# A minibinder at the loops of a trypanosome C2 domain

The starting design was an 82-residue minibinder whose helices and strands sat against the loops and neighboring strands of a C2 domain-containing protein from Trypanosoma.

Target sequence: MGKLQVCICAARNLHEQSAPCMPDPYCCVRLGDTTYKTKIVNNTCNPVWNQTLRFYVADENTAHLCVELWTTDVITDGVLGSICLPLSGLTMGIIQDSWYLLSHSPTNAELRIRLLACDFGKQPHPNQRWKITNDINNCSVLAADEKLSAAAPALMA

Starting binder sequence: GVADQRLQESSGDPRDWLYYFVDRQGRERSRTYAQLLARFRRLQADNDNPETGRPLTPAEIDALFERKLPQRIARIRAVHAQ

Here is the predicted structure of the unmutated complex.
């Protein structure tokens, strides 16, 4: 069984043009028979959760991580969007950190998800070995990667 | 959304009303005040108070519900008045 770490980091662009009130967003995160729910962040169109979830993966070639973004209100809940991510493209030990455009989102909302295949996936390229980690919250790896992305190509050349 | 919600105002007390919504299958469903509160308590049970960083207490959850319900009622009324 493979080990997957997932961080549900944040969402953005949740504001509906016709609705002045802010949503109370949370995520339902599923892999196979395992489901987690994030905490609710009340009254925001730009929620930040930074919640780490752990899954066991029986077959990374067929498994999908499915995330539904919800809003609650005192009467009922509503779905704001969803996405399913295949695990087959992950590189072992390398954090995949992206904003994903949600399907079925009237506001074209995006969800920031970090994924880390701890012991399965593709073999990392030798130039990626410096950022191999077993911890999706590794501050040194995340900080160094952000500096490379922000530092113009001249610094990388 | 709010356009699919309506109130059966059986008295002057919102605690007596039925609260209608449309479920994921497109069917109209209703909840009583007690059912709304029970659902809200379940949804908020694991949440932290954003000002303190500590878990919400049962009293804080109920106070939040009592603040949010009138706001939602007002919005439903405003949508249906237009």
């Amino acid at each position: 069984m493979g080990k997957l770490q997932v961080c549900i980091c944040a969402a953005r662009n949740l504001h509906e043009q016709s609705a002045p009130c802010m949503p109370d967003p949370y995520c339902c995160v599923r892999l196979g028979d395992t489901t987690y729910k994030t905490k609710i962040v009340n009254n925001t169109c730009n929620p930040v959760w930074n919640q780490t979830l752990r899954f066991y993966v029986a077959d990374e070639n067929t498994a999908h991580l499915c995330v539904e973004l919800w809003t609650t209100d005192v009467i009922t809940d509503g779905v704001l969007g969803s996405i399913c991510l295949p695990l087959s493209g992950l590189t072992m030990g390398i954090i995949q950190d992206s904003w994903y455009l949600l399907s079925h989102s009237p506001t074209n909302a995006e969800l920031r998800i970090r994924l880390l295949a701890c012991d399965f996936g593709k073999q990392p390229h030798p130039n990626q070995r410096w950022k191999i980690t077993n911890d999706i919250n590794n501050c040194s790896v995340l900080a160094a990667d952000e500096k490379l992305s922000a530092a113009a190509p001249a610094l990388m050349a | 959304g709010v356009a699919d919600q309506r109130l059966q105002e059986s008295s002057g007390d919102p605690r007596d009303w039925l609260y209608y919504f449309v479920d994921r299958q497109g069917r109209e469903r209703s909840r009583t005040y007690a059912q709304l509160l029970a659902r809200f308590r379940r949804l908020q049970a694991d949440n932290d108070n954003p000002e303190t960083g500590r878990p919400l207490t049962p009293a804080e959850i109920d106070a939040l519900f009592e603040r949010k319900l009138p706001q939602r009622i007002a919005r439903i009324r405003a949508v249906h008045a237009q």

The binder wrapped the target's D73–D77 loop, placing nonpolar side chains around V74 and I75 and arginines beside the two aspartates. It also reached a second target stretch, K39 to N42. All structures and binding effects described here were computed, and none was measured in a laboratory. Each candidate carried one or two binder mutations and was compared with the running best.

## The central loop and its flanks

The first candidate combined D46E and N47F in a binder loop. D46 had grazed target K39, while N47 had packed against target I40 and hydrogen-bonded to its backbone. Computed binding went down. E46 found no steady partner, and F47 lay across target T38, K39 and I40. That packing may not have repaid the lost hydrogen bond.

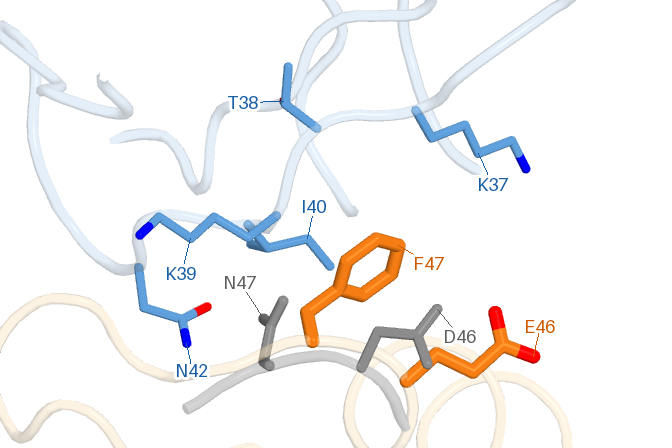
N47F and D46E near target K39 and I40, with old side chains in gray, new ones in orange and target residues in blue. Here and below, any dashes link polar atoms that lie close in one sampled model; only those that persist from model to model count as bonds in the text.

Next came R31K and R72E. R31 had hydrogen-bonded to the backbone of target I75, and R72 had lain along target D73 to I75, forming a salt bridge with D73. The pair was predicted to be deleterious. K31 hardly reached the target, and E72 put a negative charge beside target D73. Either could have been responsible.

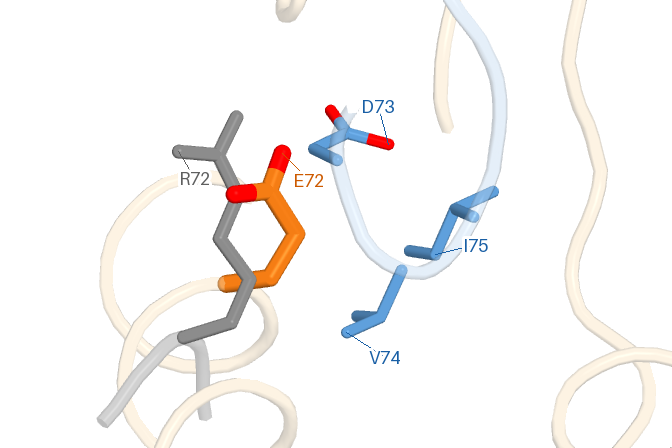
R72E beside target D73, V74 and I75.

K68Y and R72D replaced two basic residues on the second helix, salt-bridged to target D24 and D73 respectively. This candidate was predicted to bind far more weakly. Y68 rested on target C21, while D72 hydrogen-bonded to the backbone of target V74 but sat close to D73. Losing both bridges and adding repulsion was probably costly.

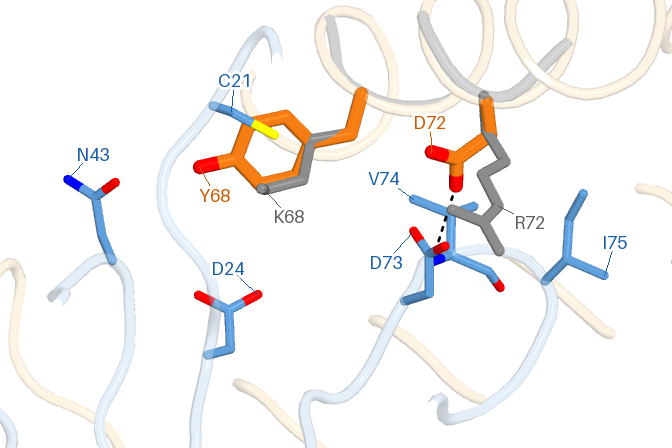
R72D and K68Y near target C21, D24 and D73, with the old binder laid onto the new pose.

R24F and N47D altered opposite flanks. R24 had paired with target E68 and leaned on W70, and N47 had held target I40. The mutations were predicted to diminish binding. F24 made no lasting contact, D47 packed on target K39, and binder D48 lost its bridge to that lysine. Polar contacts on both flanks therefore seemed useful.

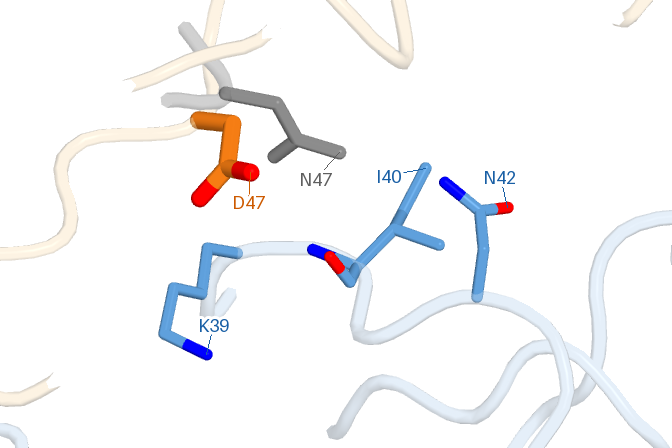
N47D beside target K39, I40 and N42.

Two tyrosines arrived with F21Y and Q44Y. F21 had packed on target I75 and T76, and Q44 had hydrogen-bonded to target N42. They were predicted to stabilize the complex, and this became the running best. Y21 kept the old packing, while Y44 retained a hydrogen bond to target N42 and also covered I40. Tyrosine's ring and hydroxyl plausibly suited that mixed surface, although the two mutations were not separated.

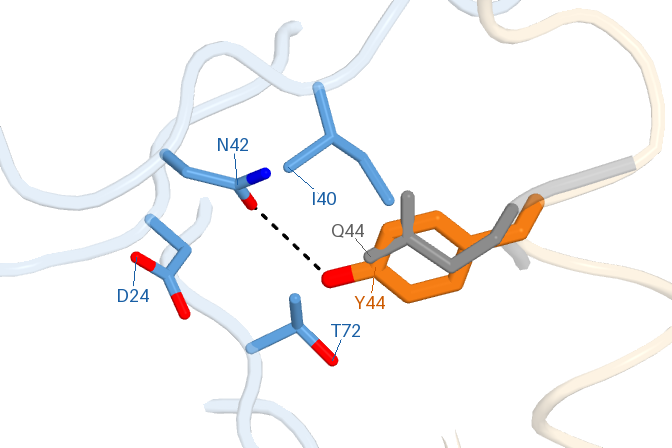
Q44Y among target D24, I40, N42 and T72.

## Around target V74, I75 and T76

F40Q replaced a ring on the first helix that had packed against target V74. It was predicted to be neutral and was not kept. Q40 made no steady contact, suggesting that other binder residues covered the valine well enough.

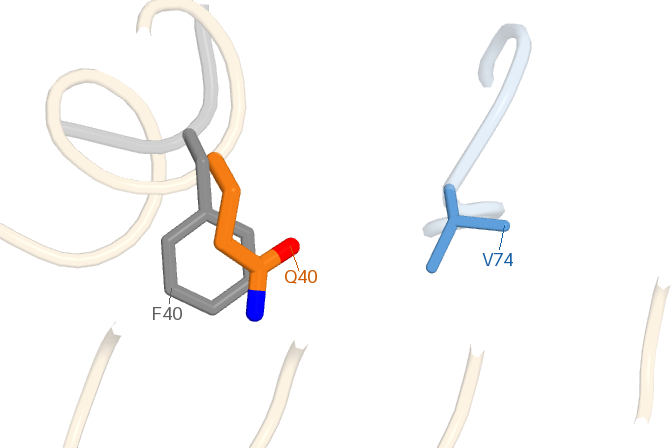
F40Q near target V74.

R39K came with R72P. R39 had hydrogen-bonded to target T72 and the backbones of D73, V74 and T76, and paired with D77; R72 had bridged to target D73. Computed binding fell sharply. The new lysine kept just two backbone hydrogen bonds, and P72 lost touch with the target. Lysine cannot reproduce arginine's fan of hydrogen-bond donors, and proline may also have strained the helix.

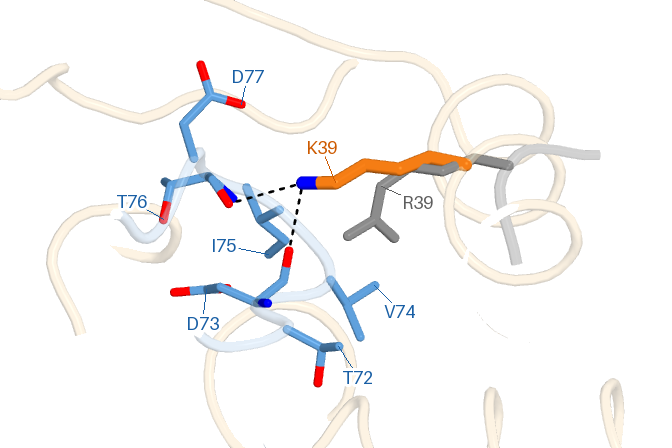
R39K along the target loop from T72 to D77.

Q5Y changed a loop residue near the binder's N-terminus that had hydrogen-bonded to target D73 and touched I75. Computed binding stayed about level, and the mutation was set aside. Y5 kept those interactions and added packing and a backbone hydrogen bond at target T76. Binder R39 lost hydrogen bonds to target T72 and T76, perhaps cancelling the gain.

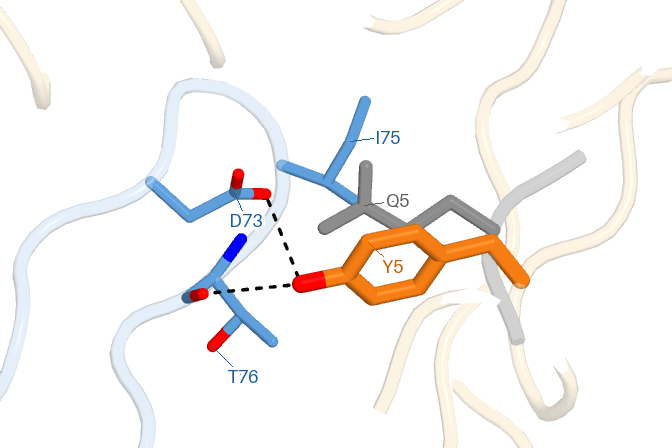
Q5Y beside target D73, I75 and T76.

L36Q and R42I both lay on the first helix, where L36 had packed on target I75 and R42 had brushed target K37. The pair was predicted to be neutral, leaving the running best in place. Q36 still packed on target I75 and hydrogen-bonded to its backbone, while I42 remained peripheral. A polar side chain of similar reach apparently could stand in for leucine.

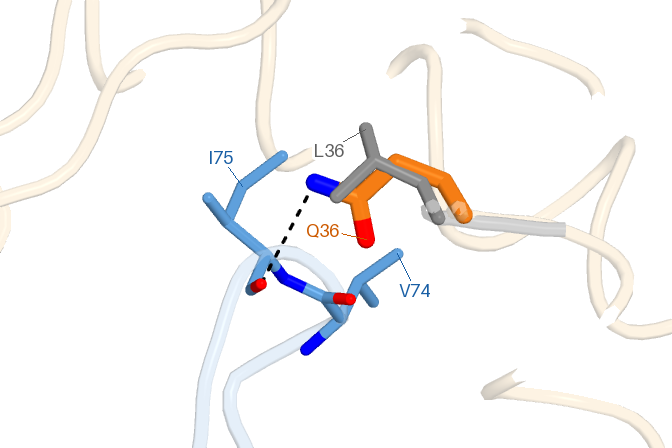
L36Q next to target V74 and I75.

R39E and R72Y exchanged the arginines that had paired with target D77 and D73. Together they were predicted to be strongly deleterious. E39 had no stable contact, and Y72 packed along target D73 to I75 without a salt bridge. Binder R75 picked up the bridge to target D73, but that seemingly could not compensate for the dismantled network.

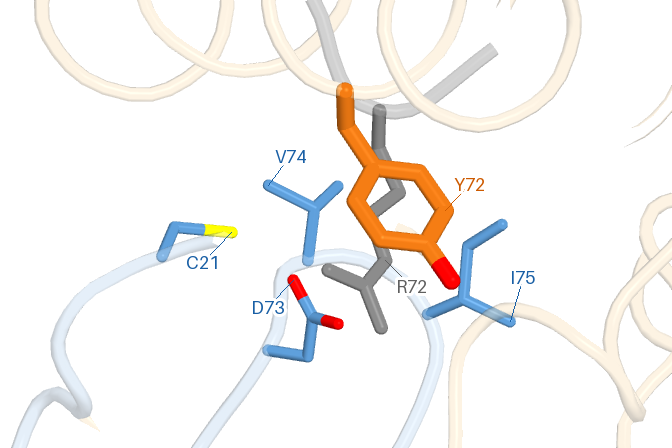
R72Y near target C21, D73, V74 and I75.

## The charged rim and the second helix

D48G and K68P replaced residues that had formed salt bridges with target K39 and D24, respectively. The candidate was predicted to destabilize the complex severely. No reliable binding arrangement emerged, so its contacts could not be read. Both charges were gone, and a proline within a helix may have disturbed the fold as well.

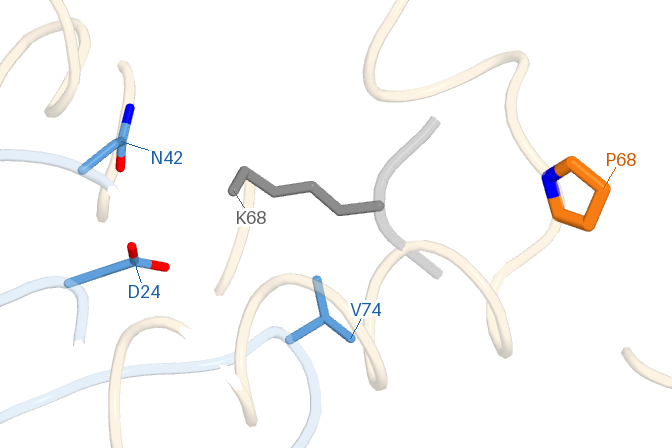
K68P near target D24, N42 and V74, with the variant laid onto the earlier design's pose.

R72K, on its own, changed the residue that had bridged to target D73 and packed on D73 and V74. It was predicted to boost binding and joined the running best. K72 preserved the bridge and packed on target D73 and I75. Lysine's slimmer tip may have fitted better, though the contacts alone did not explain the gain.

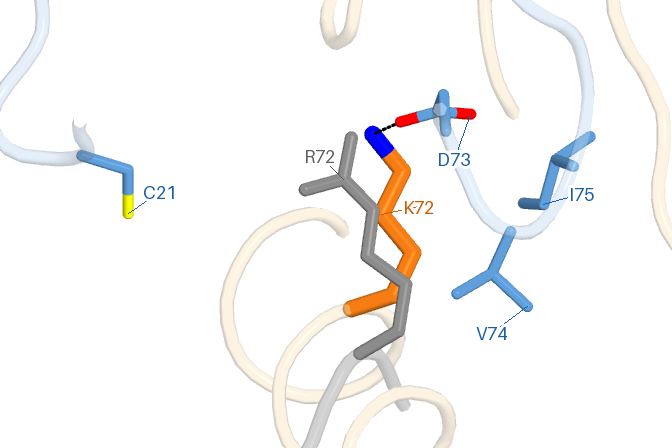
R72K beside target C21, D73, V74 and I75.

R31I was paired with I76N. R31 had hydrogen-bonded to the backbone of target I75, which binder I76 only skimmed. Computed binding dropped steeply. The binder shifted: I31 packed on target I75 and N76 on V74, while binder Q5 and Y19 slipped off I75. The missing hydrogen bond may have helped position the loop, or asparagine may have unsettled the second helix.

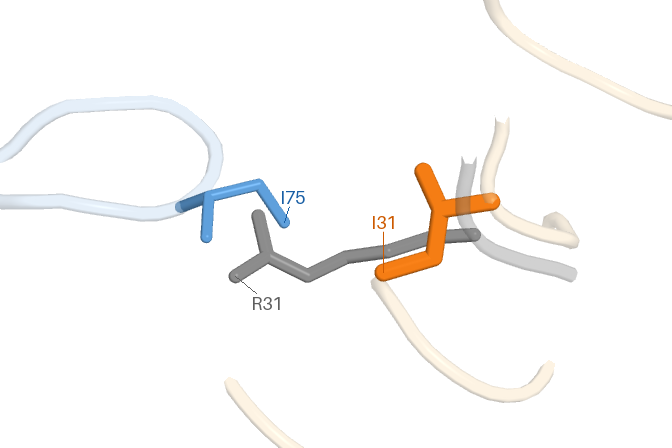
R31I near target I75, with the old binder laid onto the new pose.

## The first helix and the loop's neighbors

Y44R replaced the tyrosine that by then packed on target I40 and T72 and hydrogen-bonded to N42 and T72. This single mutation was predicted to diminish binding greatly. R44 kept a bond to target N42 and gained a salt bridge with D24, but the ring's packing vanished, as did binder D48's bridge to target K39. The site appeared to value aromatic coverage over another charge pair.

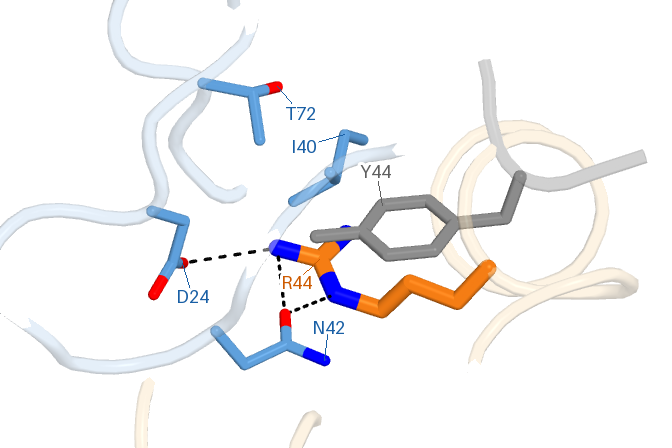
Y44R among target D24, I40, N42 and T72.

L36S and K72G shortened two side chains that had packed on target I75, with K72 also bridging to D73. The result was predicted to bind more weakly. Both replacements barely reached the loop. Binder R75 took over the bridge to target D73, so reduced packing may have accounted for some of the loss.

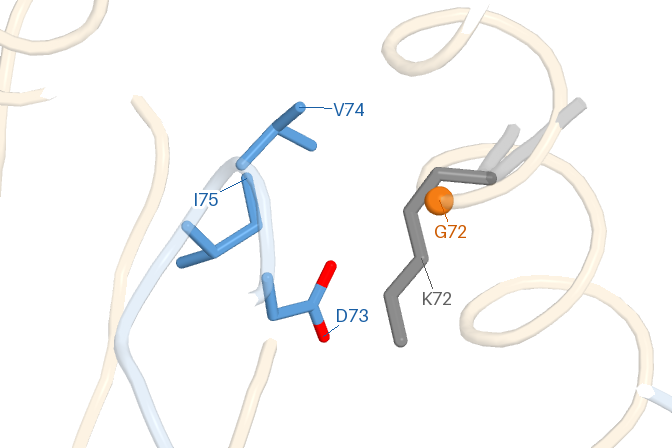
K72G near target D73, V74 and I75.

Q5F and L69R approached the loop from two sides. Q5 had hydrogen-bonded to target D73 and touched I75, while L69 now only grazed target V74. Computed binding went up, giving a new running best. F5 packed on target I75 and T76, and R69 settled against V74 as binder K68 left it. Added nonpolar contact may have outweighed the lost hydrogen bond.

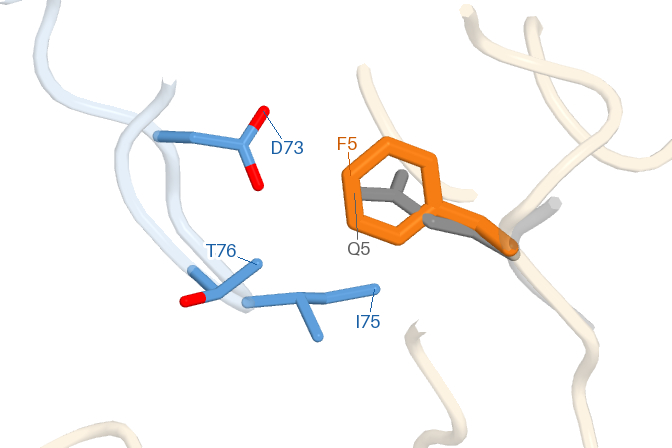
Q5F beside target D73, I75 and T76.

F5Q restored glutamine in place of the ring covering target I75 and T76, leaving R69 intact. The reversal was predicted to be deleterious. Q5 touched only target I75, which suggested that phenylalanine contributed in its own right. Tyrosine had brought no gain in an earlier background, so an aromatic ring alone was no guarantee.

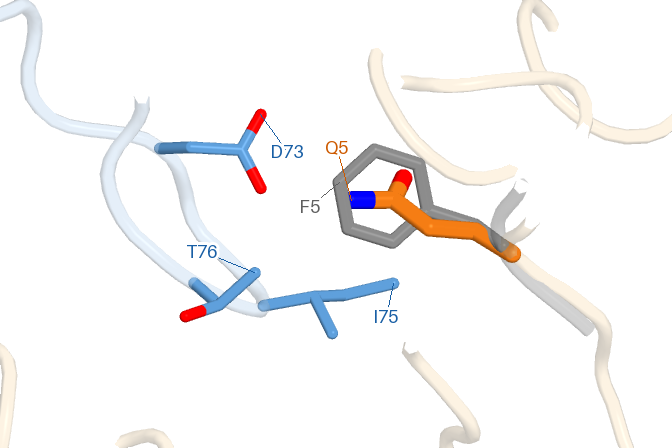
F5Q beside target D73, I75 and T76.

## The whole interface

The overall best design carried Q5F, F21Y, Q44Y, L69R and R72K. It was predicted to bind far more tightly than the starting design, with a confidently modelled interface.

Final binder sequence: GVADFRLQESSGDPRDWLYYYVDRQGRERSRTYAQLLARFRRLYADNDNPETGRPLTPAEIDALFERKRPQKIARIRAVHAQ

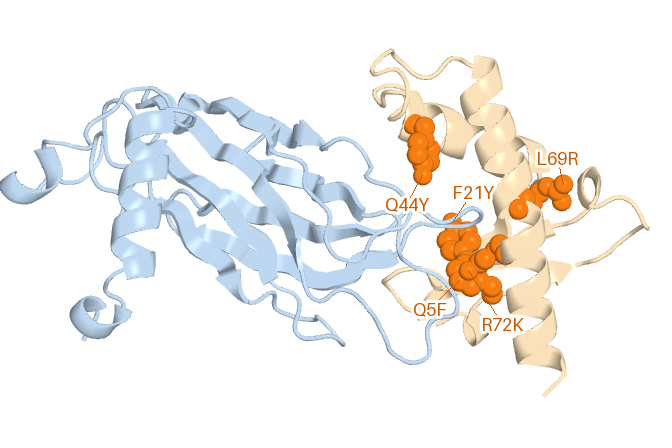
The whole final complex, with the target in pale blue, the binder in pale orange and side chains that differ from the start as orange spheres.

The predictions favor a binder that encloses the target's V74–T76 segment in nonpolar contacts while pairing with the charges around it. The clearest preferences, each from a single mutation, were phenylalanine over glutamine at binder position 5, tyrosine over arginine at 44, and lysine over arginine at 72. Binder Y19, Y21, L36, F65 and R69 completed the packing around the loop, although positions 36 and 40 tolerated glutamine.

Paired mutations gave less direct support for keeping binder R31 and R39 against the loop's backbone, N47 against target I40, and the salt bridges from binder R24, D48 and K68 to target E68, K39 and D24. The predictions argue against acidic residues facing target D73 or D77, prolines in the second helix, and side chains too short to reach the loop.